Designing an antibody against a Bacillus ComFB family protein

The target was a late competence development ComFB family protein from Bacillus, or possibly one domain of it: MLVNAKEAVMEELFNQYIDQLNMSCLCSRCKEDVLALALNAVKPKYVTDKSKLAYIKAELVDKQKNTSMLVTLAEAARRVNENPHCEQHKKGRG

The starting antibody Fv, numbered sequentially along each chain, was: VH: QVQLQESGGGLVNLGGSMTLSCVASGFKFSSSVMSWVRQTPEKTLELVAAINTKSAYPYYPDTLKGRVTISRDNAKKTLYLQMSSLNFEDTALYYCARFDFSISALAYWGQGTTVTVSS VL: DIELTQSPPSLPVSLGDQVSISCRSSQSLLYLRGKNFLHWYLQKPGQSPKLVIYKASNRASGVPDRFSGSGSGTDFTLKISRVAAEDLGLYFCSQNLDMLPTFGSGTKLEIK

Co-folded model of the target and the binder:
Amino acid sequence: MLVNAKEAVMEELFNQYIDQLNMSCLCSRCKEDVLALALNAVKPKYVTDKSKLAYIKAELVDKQKNTSMLVTLAEAARRVNENPHCEQHKKGRG
Amino acid sequence: QVQLQESGGGLVNLGGSMTLSCVASGFKFSSSVMSWVRQTPEKTLELVAAINTKSAYPYYPDTLKGRVTISRDNAKKTLYLQMSSLNFEDTALYYCARFDFSISALAYWGQGTTVTVSS
Amino acid sequence: DIELTQSPPSLPVSLGDQVSISCRSSQSLLYLRGKNFLHWYLQKPGQSPKLVIYKASNRASGVPDRFSGSGSGTDFTLKISRVAAEDLGLYFCSQNLDMLPTFGSGTKLEIK
Repeated sequence: MLVNAKEAVMEELFNQYIDQLNMSCLCSRCKEDVLALALNAVKPKYVTDKSKLAYIKAELVDKQKNTSMLVTLAEAARRVNENPHCEQHKKGRG
Repeated sequence: QVQLQESGGGLVNLGGSMTLSCVASGFKFSSSVMSWVRQTPEKTLELVAAINTKSAYPYYPDTLKGRVTISRDNAKKTLYLQMSSLNFEDTALYYCARFDFSISALAYWGQGTTVTVSS
Repeated sequence: DIELTQSPPSLPVSLGDQVSISCRSSQSLLYLRGKNFLHWYLQKPGQSPKLVIYKASNRASGVPDRFSGSGSGTDFTLKISRVAAEDLGLYFCSQNLDMLPTFGSGTKLEIK
């Protein structure tokens, strides 16, 4: 099965560091918007072997190796805060 | 083990006000999106209010806006719901619920506290 | 608001039956990464709702494999392959794309 190992890692880092992302809206749509921006800002890591996925996840969650992904998440969160696309924002306009 | 305990329900007069509380344990309350969901006597489920991890961003359905206030005290791990101008449609079982980011769902619900509006 | 139309409202069954419950959404619940933000809950008599299926097809922890969810976009199905006594109660679908989730009207699964 073909998977991007960074997708699982980015979501885990989002969940782990949610307090530090300072998001104004934490609905499902806003979380997905942050993950999309962050994943598009990093080089994907595609694998087909489940054992390699577990190893890569462990390596990328390591504190010394996850700094650039955390910076990318924080920037993505800031962008979503400035222009959220969730239904609550739309409801406030109409 | 996630636990949510609602309180503050009871009998209230038409047009009255009341405050519900939900004490949380077994998870990092300050990192959780929390909601109040009510179940009418007809068993219909309705979102009453939601709040992000910080008190700055409460959310209300249009039909309740202006007479309902959700708030949280992260130090006490307590969620609050203030309701005013109560009418008969507010008679319901009020649940406190926690959004679980790992599965993107309201995964944990308390046992509820009953509000009954009478004349 | 995203409306969820659930059918049937009542589903009388015999233990061991295979059954299906339908939920139709007024708007697509499919969002980024191919995820559908539609969930299924079971409320047993006297209890609070418990999550059974999340994001259309994922079983919640402790939910037996006789429960399966399917569908995408606007049409979703919960299937129970061999109904047991502990499966009886009131089933709700729910969406939570935004901070204000909505719920289907419920399906009561009960013995004939």

All structures here were computer models, and all effects on binding were predicted from them rather than measured.

We began with heavy-chain Y57I in CDR-H2, where tyrosine rested against the target's Ser24. Predicted affinity was essentially unchanged. Isoleucine made the same contact, which apparently did not require a ring. The starting design remained the incumbent, our best so far.

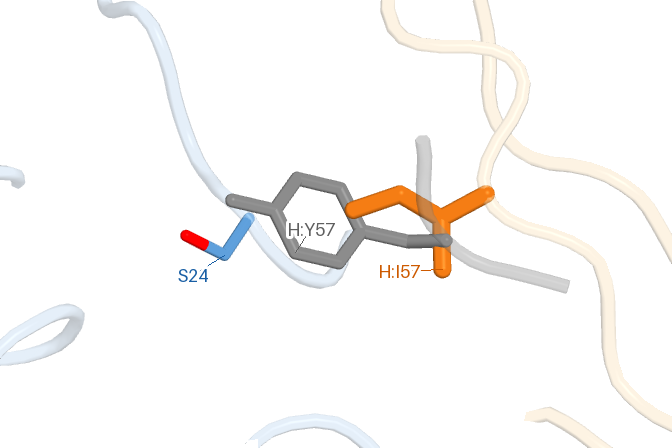
Heavy-chain Y57I beside Ser24, with the old side chain gray, the new one orange and target residues blue. Dashes in these pictures mark polar contacts in a single prediction; only those that persist from model to model count as bonds in the text.

Nearby, heavy-chain K54N replaced a lysine that hydrogen-bonded to the target's Asn22. Again predicted affinity held level, and the incumbent stayed. Asparagine lost the bond and only grazed Asp19, suggesting that the bond was worth little.

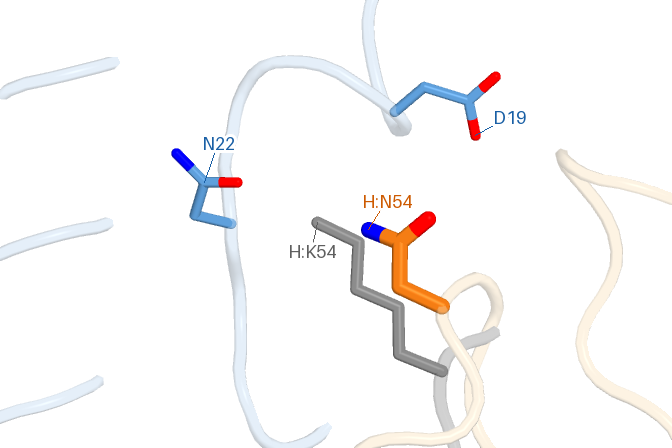
Heavy-chain K54N with target Asp19 and Asn22.

Light-chain R33K, in CDR-L1, changed an arginine that formed salt bridges with the target's Glu7, Glu11 and Glu32. This was expected to reduce affinity and was dropped. The model could not place the complex reliably, so any explanation was tentative, but lysine may lack the reach and broad charged tip needed to span those glutamates.

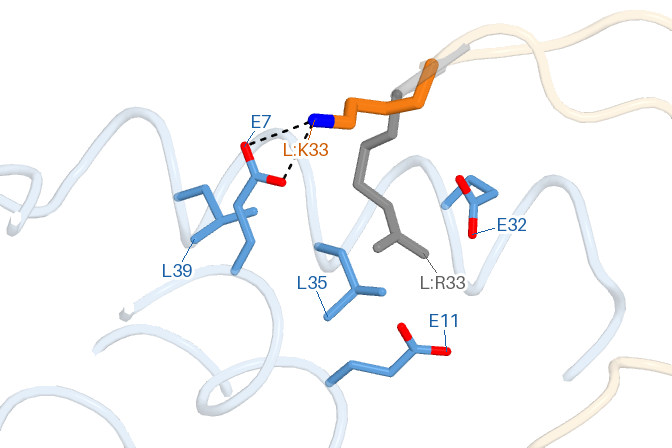
Light-chain R33K with target Glu7, Glu11 and Glu32.

Heavy-chain N52L altered a CDR-H2 asparagine that hydrogen-bonded to the target's Ser24 backbone and lay against Leu26. Predicted affinity decreased, so asparagine stayed. This binding arrangement was also uncertain, though leucine's inability to hydrogen-bond through its side chain offered a plausible cause.

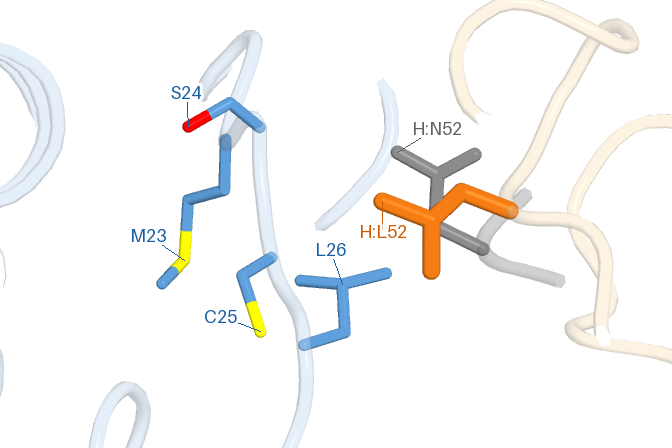
Heavy-chain N52L beside the target's Met23 to Leu26.

In CDR-H3, heavy-chain F99L replaced a phenylalanine that only brushed the target's Leu26 and Ser28. Predicted affinity increased, and this design became the incumbent. Leucine kept just a faint touch on Leu26, so the contacts did not explain the gain.

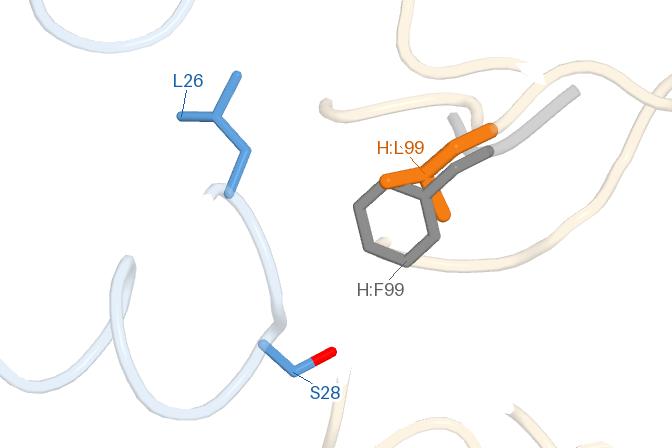
Heavy-chain F99L with target Leu26 and Ser28.

Heavy-chain L99E then put a negative charge in place of that loosely engaged leucine. The change was expected to enhance affinity further and was carried forward. Glutamate formed a salt bridge with the target's Lys31, the likely source of the gain. Meanwhile, heavy-chain Phe101 traded the target's Leu26 for Phe14 and Asn15, and heavy-chain Asn52 added a bond to the Met23 backbone.

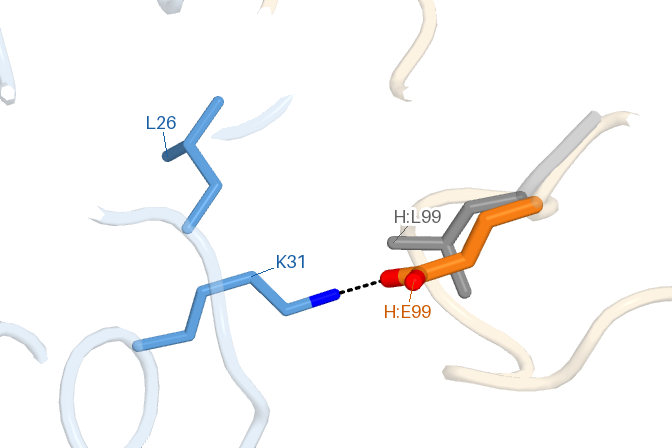
Heavy-chain L99E with target Leu26 and Lys31.

With Glu99 in place, heavy-chain Y57N revisited the tyrosine lying against the target's Ser24. Predicted affinity hardly moved, and the incumbent stood. Asparagine hydrogen-bonded to the Ser24 backbone, but heavy-chain Tyr59 lost its own bond there, so gains and losses may have cancelled.

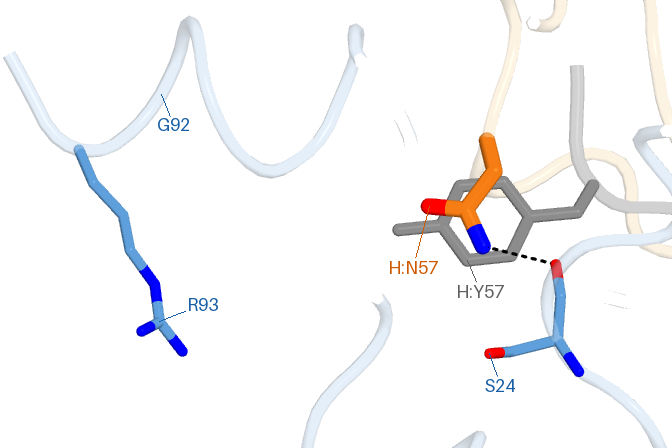
Heavy-chain Y57N with target Ser24, Gly92 and Arg93.

Light-chain L97P, in CDR-L3, changed a leucine that leaned on the target's Arg29 and shared a backbone hydrogen bond with it. Predicted affinity decreased sharply, and we kept leucine. Proline still made backbone bonds, to Ser28 and Arg29, but heavy-chain Asn52 and Tyr59 lost bonds to the target's Met23 and Ser24. Similar losses had been tolerated in the previous design, so proline's rigid ring may have strained the loop in ways the contacts did not reveal.

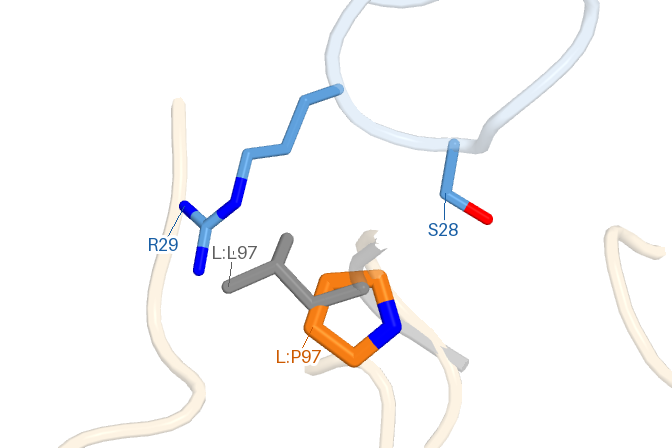
Light-chain L97P with target Ser28 and Arg29.

Heavy-chain N52Q lengthened the asparagine that now bonded to the target's Met23 and Ser24 backbone and touched Leu26. Predicted affinity increased, giving us a new incumbent. Glutamine lay against Cys25 and hydrogen-bonded to the Leu26 backbone, although heavy-chain Ser31 and Tyr59 lost bonds to Asp19 and Ser24. Taken with the leucine result, this suggested that the target loop favored an amide, and that extra reach helped.

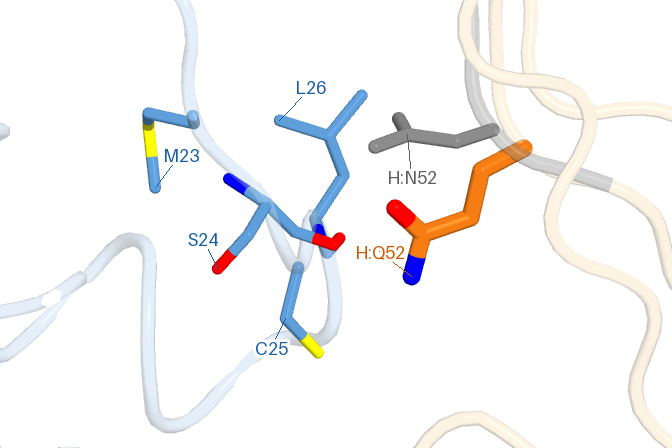
Heavy-chain N52Q beside the target's Met23 to Leu26.

Back in CDR-L3, light-chain D98F replaced an aspartate that formed a salt bridge with the target's Arg29 and touched Gln88. This was expected to reduce affinity, and the incumbent stayed. The ring contacted Arg29, Cys86 and Gln88, but the added surface apparently could not repay the lost charge pairing.

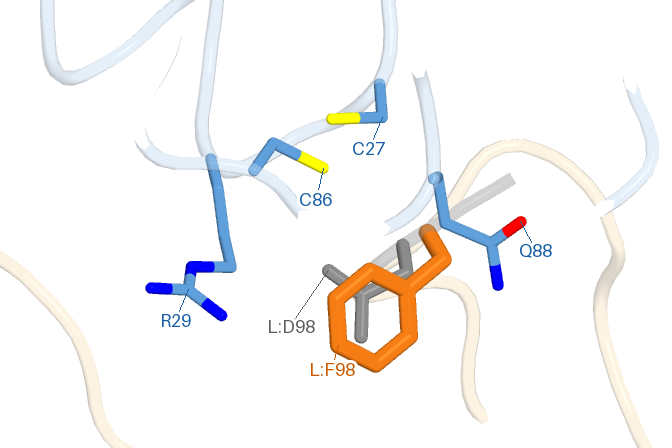
Light-chain D98F with target Arg29, Cys86 and Gln88.

Light-chain R33I returned to the arginine bridging the target's Glu7, Glu11 and Glu32. Predicted affinity decreased, so arginine was retained. Isoleucine scarcely reached Glu32, and although light-chain Lys35 picked up a salt bridge with Glu11, that seemed insufficient. Together with R33K, this pointed to a need for arginine's shape as well as its charge.

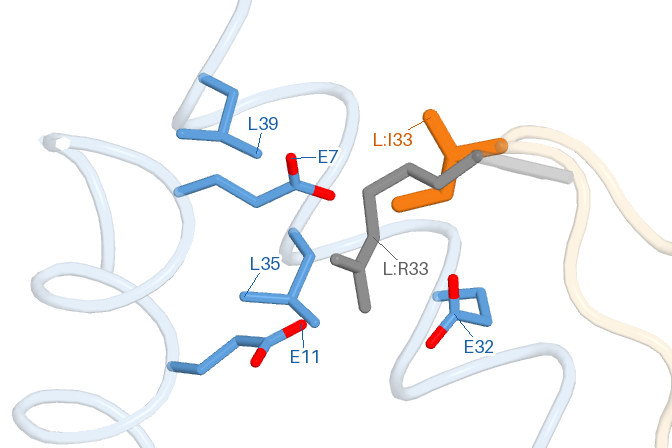
Light-chain R33I with target Glu7, Glu11 and Glu32.

Next door, light-chain L32F enlarged a leucine that sat against the target's Glu32. The design lost predicted affinity and was set aside. Phenylalanine contacted Asp33 and Ala36 instead, perhaps because its ring was too bulky for the original spot.

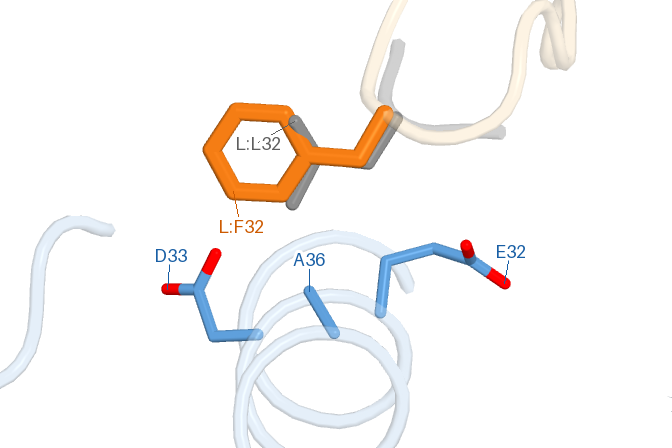
Light-chain L32F with target Glu32, Asp33 and Ala36.

Heavy-chain F101Y added a hydroxyl to the CDR-H3 ring nestled among the target's Phe14, Asn15, Ile18 and Lys31, where the residue's backbone also bonded to Lys31. Predicted affinity decreased, and phenylalanine stayed. Tyrosine kept only the Ile18 contact, suggesting that this snug, largely nonpolar site could not accommodate the hydroxyl.

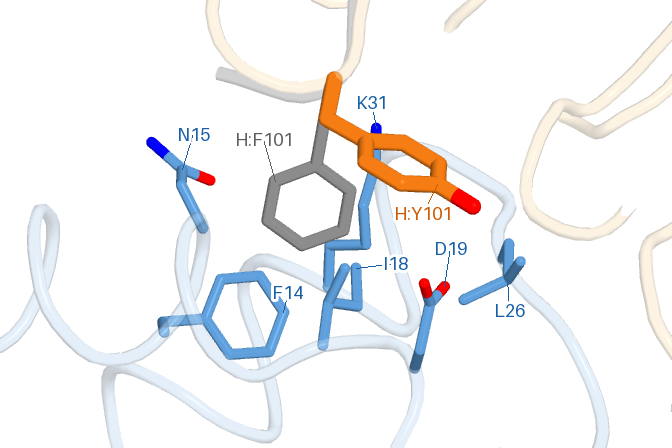
Heavy-chain F101Y with target Phe14, Asn15, Ile18 and Lys31.

Light-chain Y31L replaced a CDR-L1 tyrosine that lay across the target's Arg29, Glu32 and Asp33 and hydrogen-bonded to Asp33. The change was expected to reduce affinity and was not kept. Leucine touched Ser28, Arg29 and Glu32, but the Asp33 bond vanished, as did light-chain Leu32's contact with Glu32. Tyrosine probably both anchored the loop and positioned its neighbor.

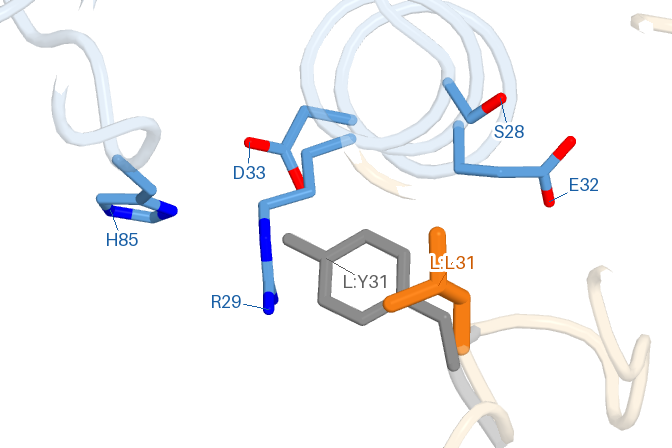
Light-chain Y31L with target Ser28, Arg29, Glu32 and Asp33.

Light-chain F37M exchanged a ring resting on the target's Ser28 and Glu32 for a flexible side chain. Predicted affinity decreased, leaving the incumbent in place. Methionine touched the same residues, so the contacts gave no explanation, though a flat, rigid ring may simply have fitted better.

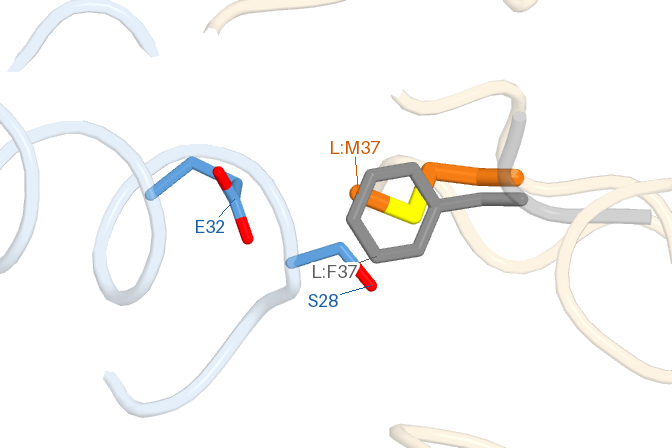
Light-chain F37M with target Ser28 and Glu32.

Light-chain K35D reversed the charge of a CDR-L1 lysine that only skimmed the target's Glu32. This was expected to reduce affinity greatly, and lysine was kept. Aspartate put a negative charge close to Glu32, making repulsion the likely cause. Even a residue with little direct contact could matter beside an acidic surface.

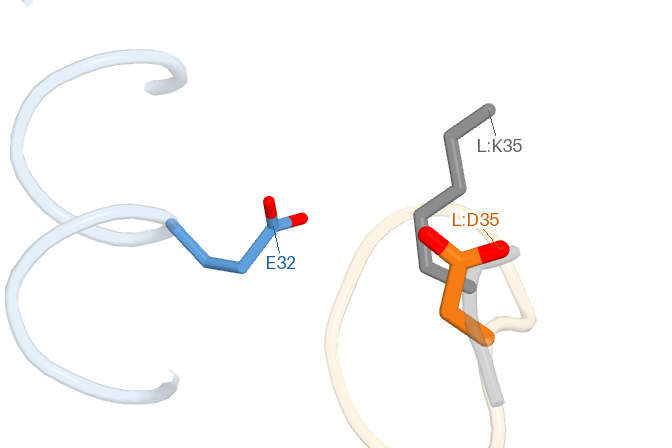
Light-chain K35D beside target Glu32.

The best design overall carried heavy-chain N52Q and F99E, the latter reached by way of leucine. Its predicted affinity was far above that of the starting antibody, with moderate confidence in the modelled interface. Its sequence was: VH: QVQLQESGGGLVNLGGSMTLSCVASGFKFSSSVMSWVRQTPEKTLELVAAIQTKSAYPYYPDTLKGRVTISRDNAKKTLYLQMSSLNFEDTALYYCAREDFSISALAYWGQGTTVTVSS VL: DIELTQSPPSLPVSLGDQVSISCRSSQSLLYLRGKNFLHWYLQKPGQSPKLVIYKASNRASGVPDRFSGSGSGTDFTLKISRVAAEDLGLYFCSQNLDMLPTFGSGTKLEIK

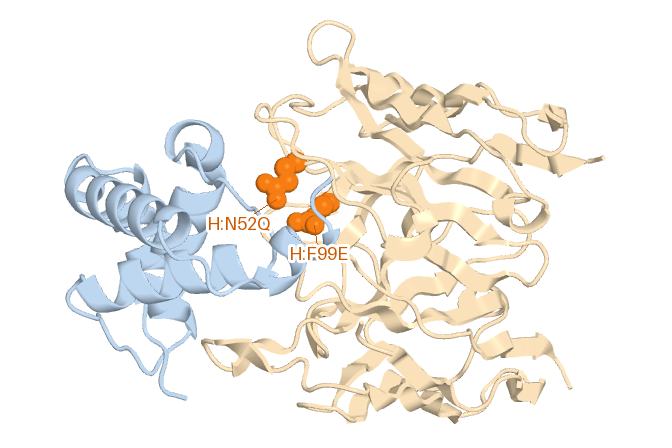
The final complex, with the target pale blue, the antibody pale orange and the changed side chains, heavy-chain Gln52 and Glu99, as orange spheres.

What, then, did this target want? The predictions favored matching its charges: heavy-chain Glu99 against the target's Lys31, light-chain Asp98 against Arg29, and light-chain Arg33 against Glu7, Glu11 and Glu32, with light-chain Lys35 nearby. They favored a long amide, heavy-chain Gln52, to reach the target's loop backbone at Leu26. They also favored closely fitted side chains: heavy-chain Phe101 by the target's Phe14 and Ile18, and light-chain Tyr31, Leu32 and Phe37 around Glu32, with the tyrosine hydroxyl bonded to Asp33.

Heavy-chain positions 54 and 57 tolerated the changes tried, although these preceded N52Q, and in the final model Tyr57 and nearby residues met the target's Gly92 to Gly94. Above all, the predictions argued against a negative charge at light-chain position 35 and proline at light-chain position 97, and after those, against trading salt bridges or hydrogen bonds for nonpolar contact.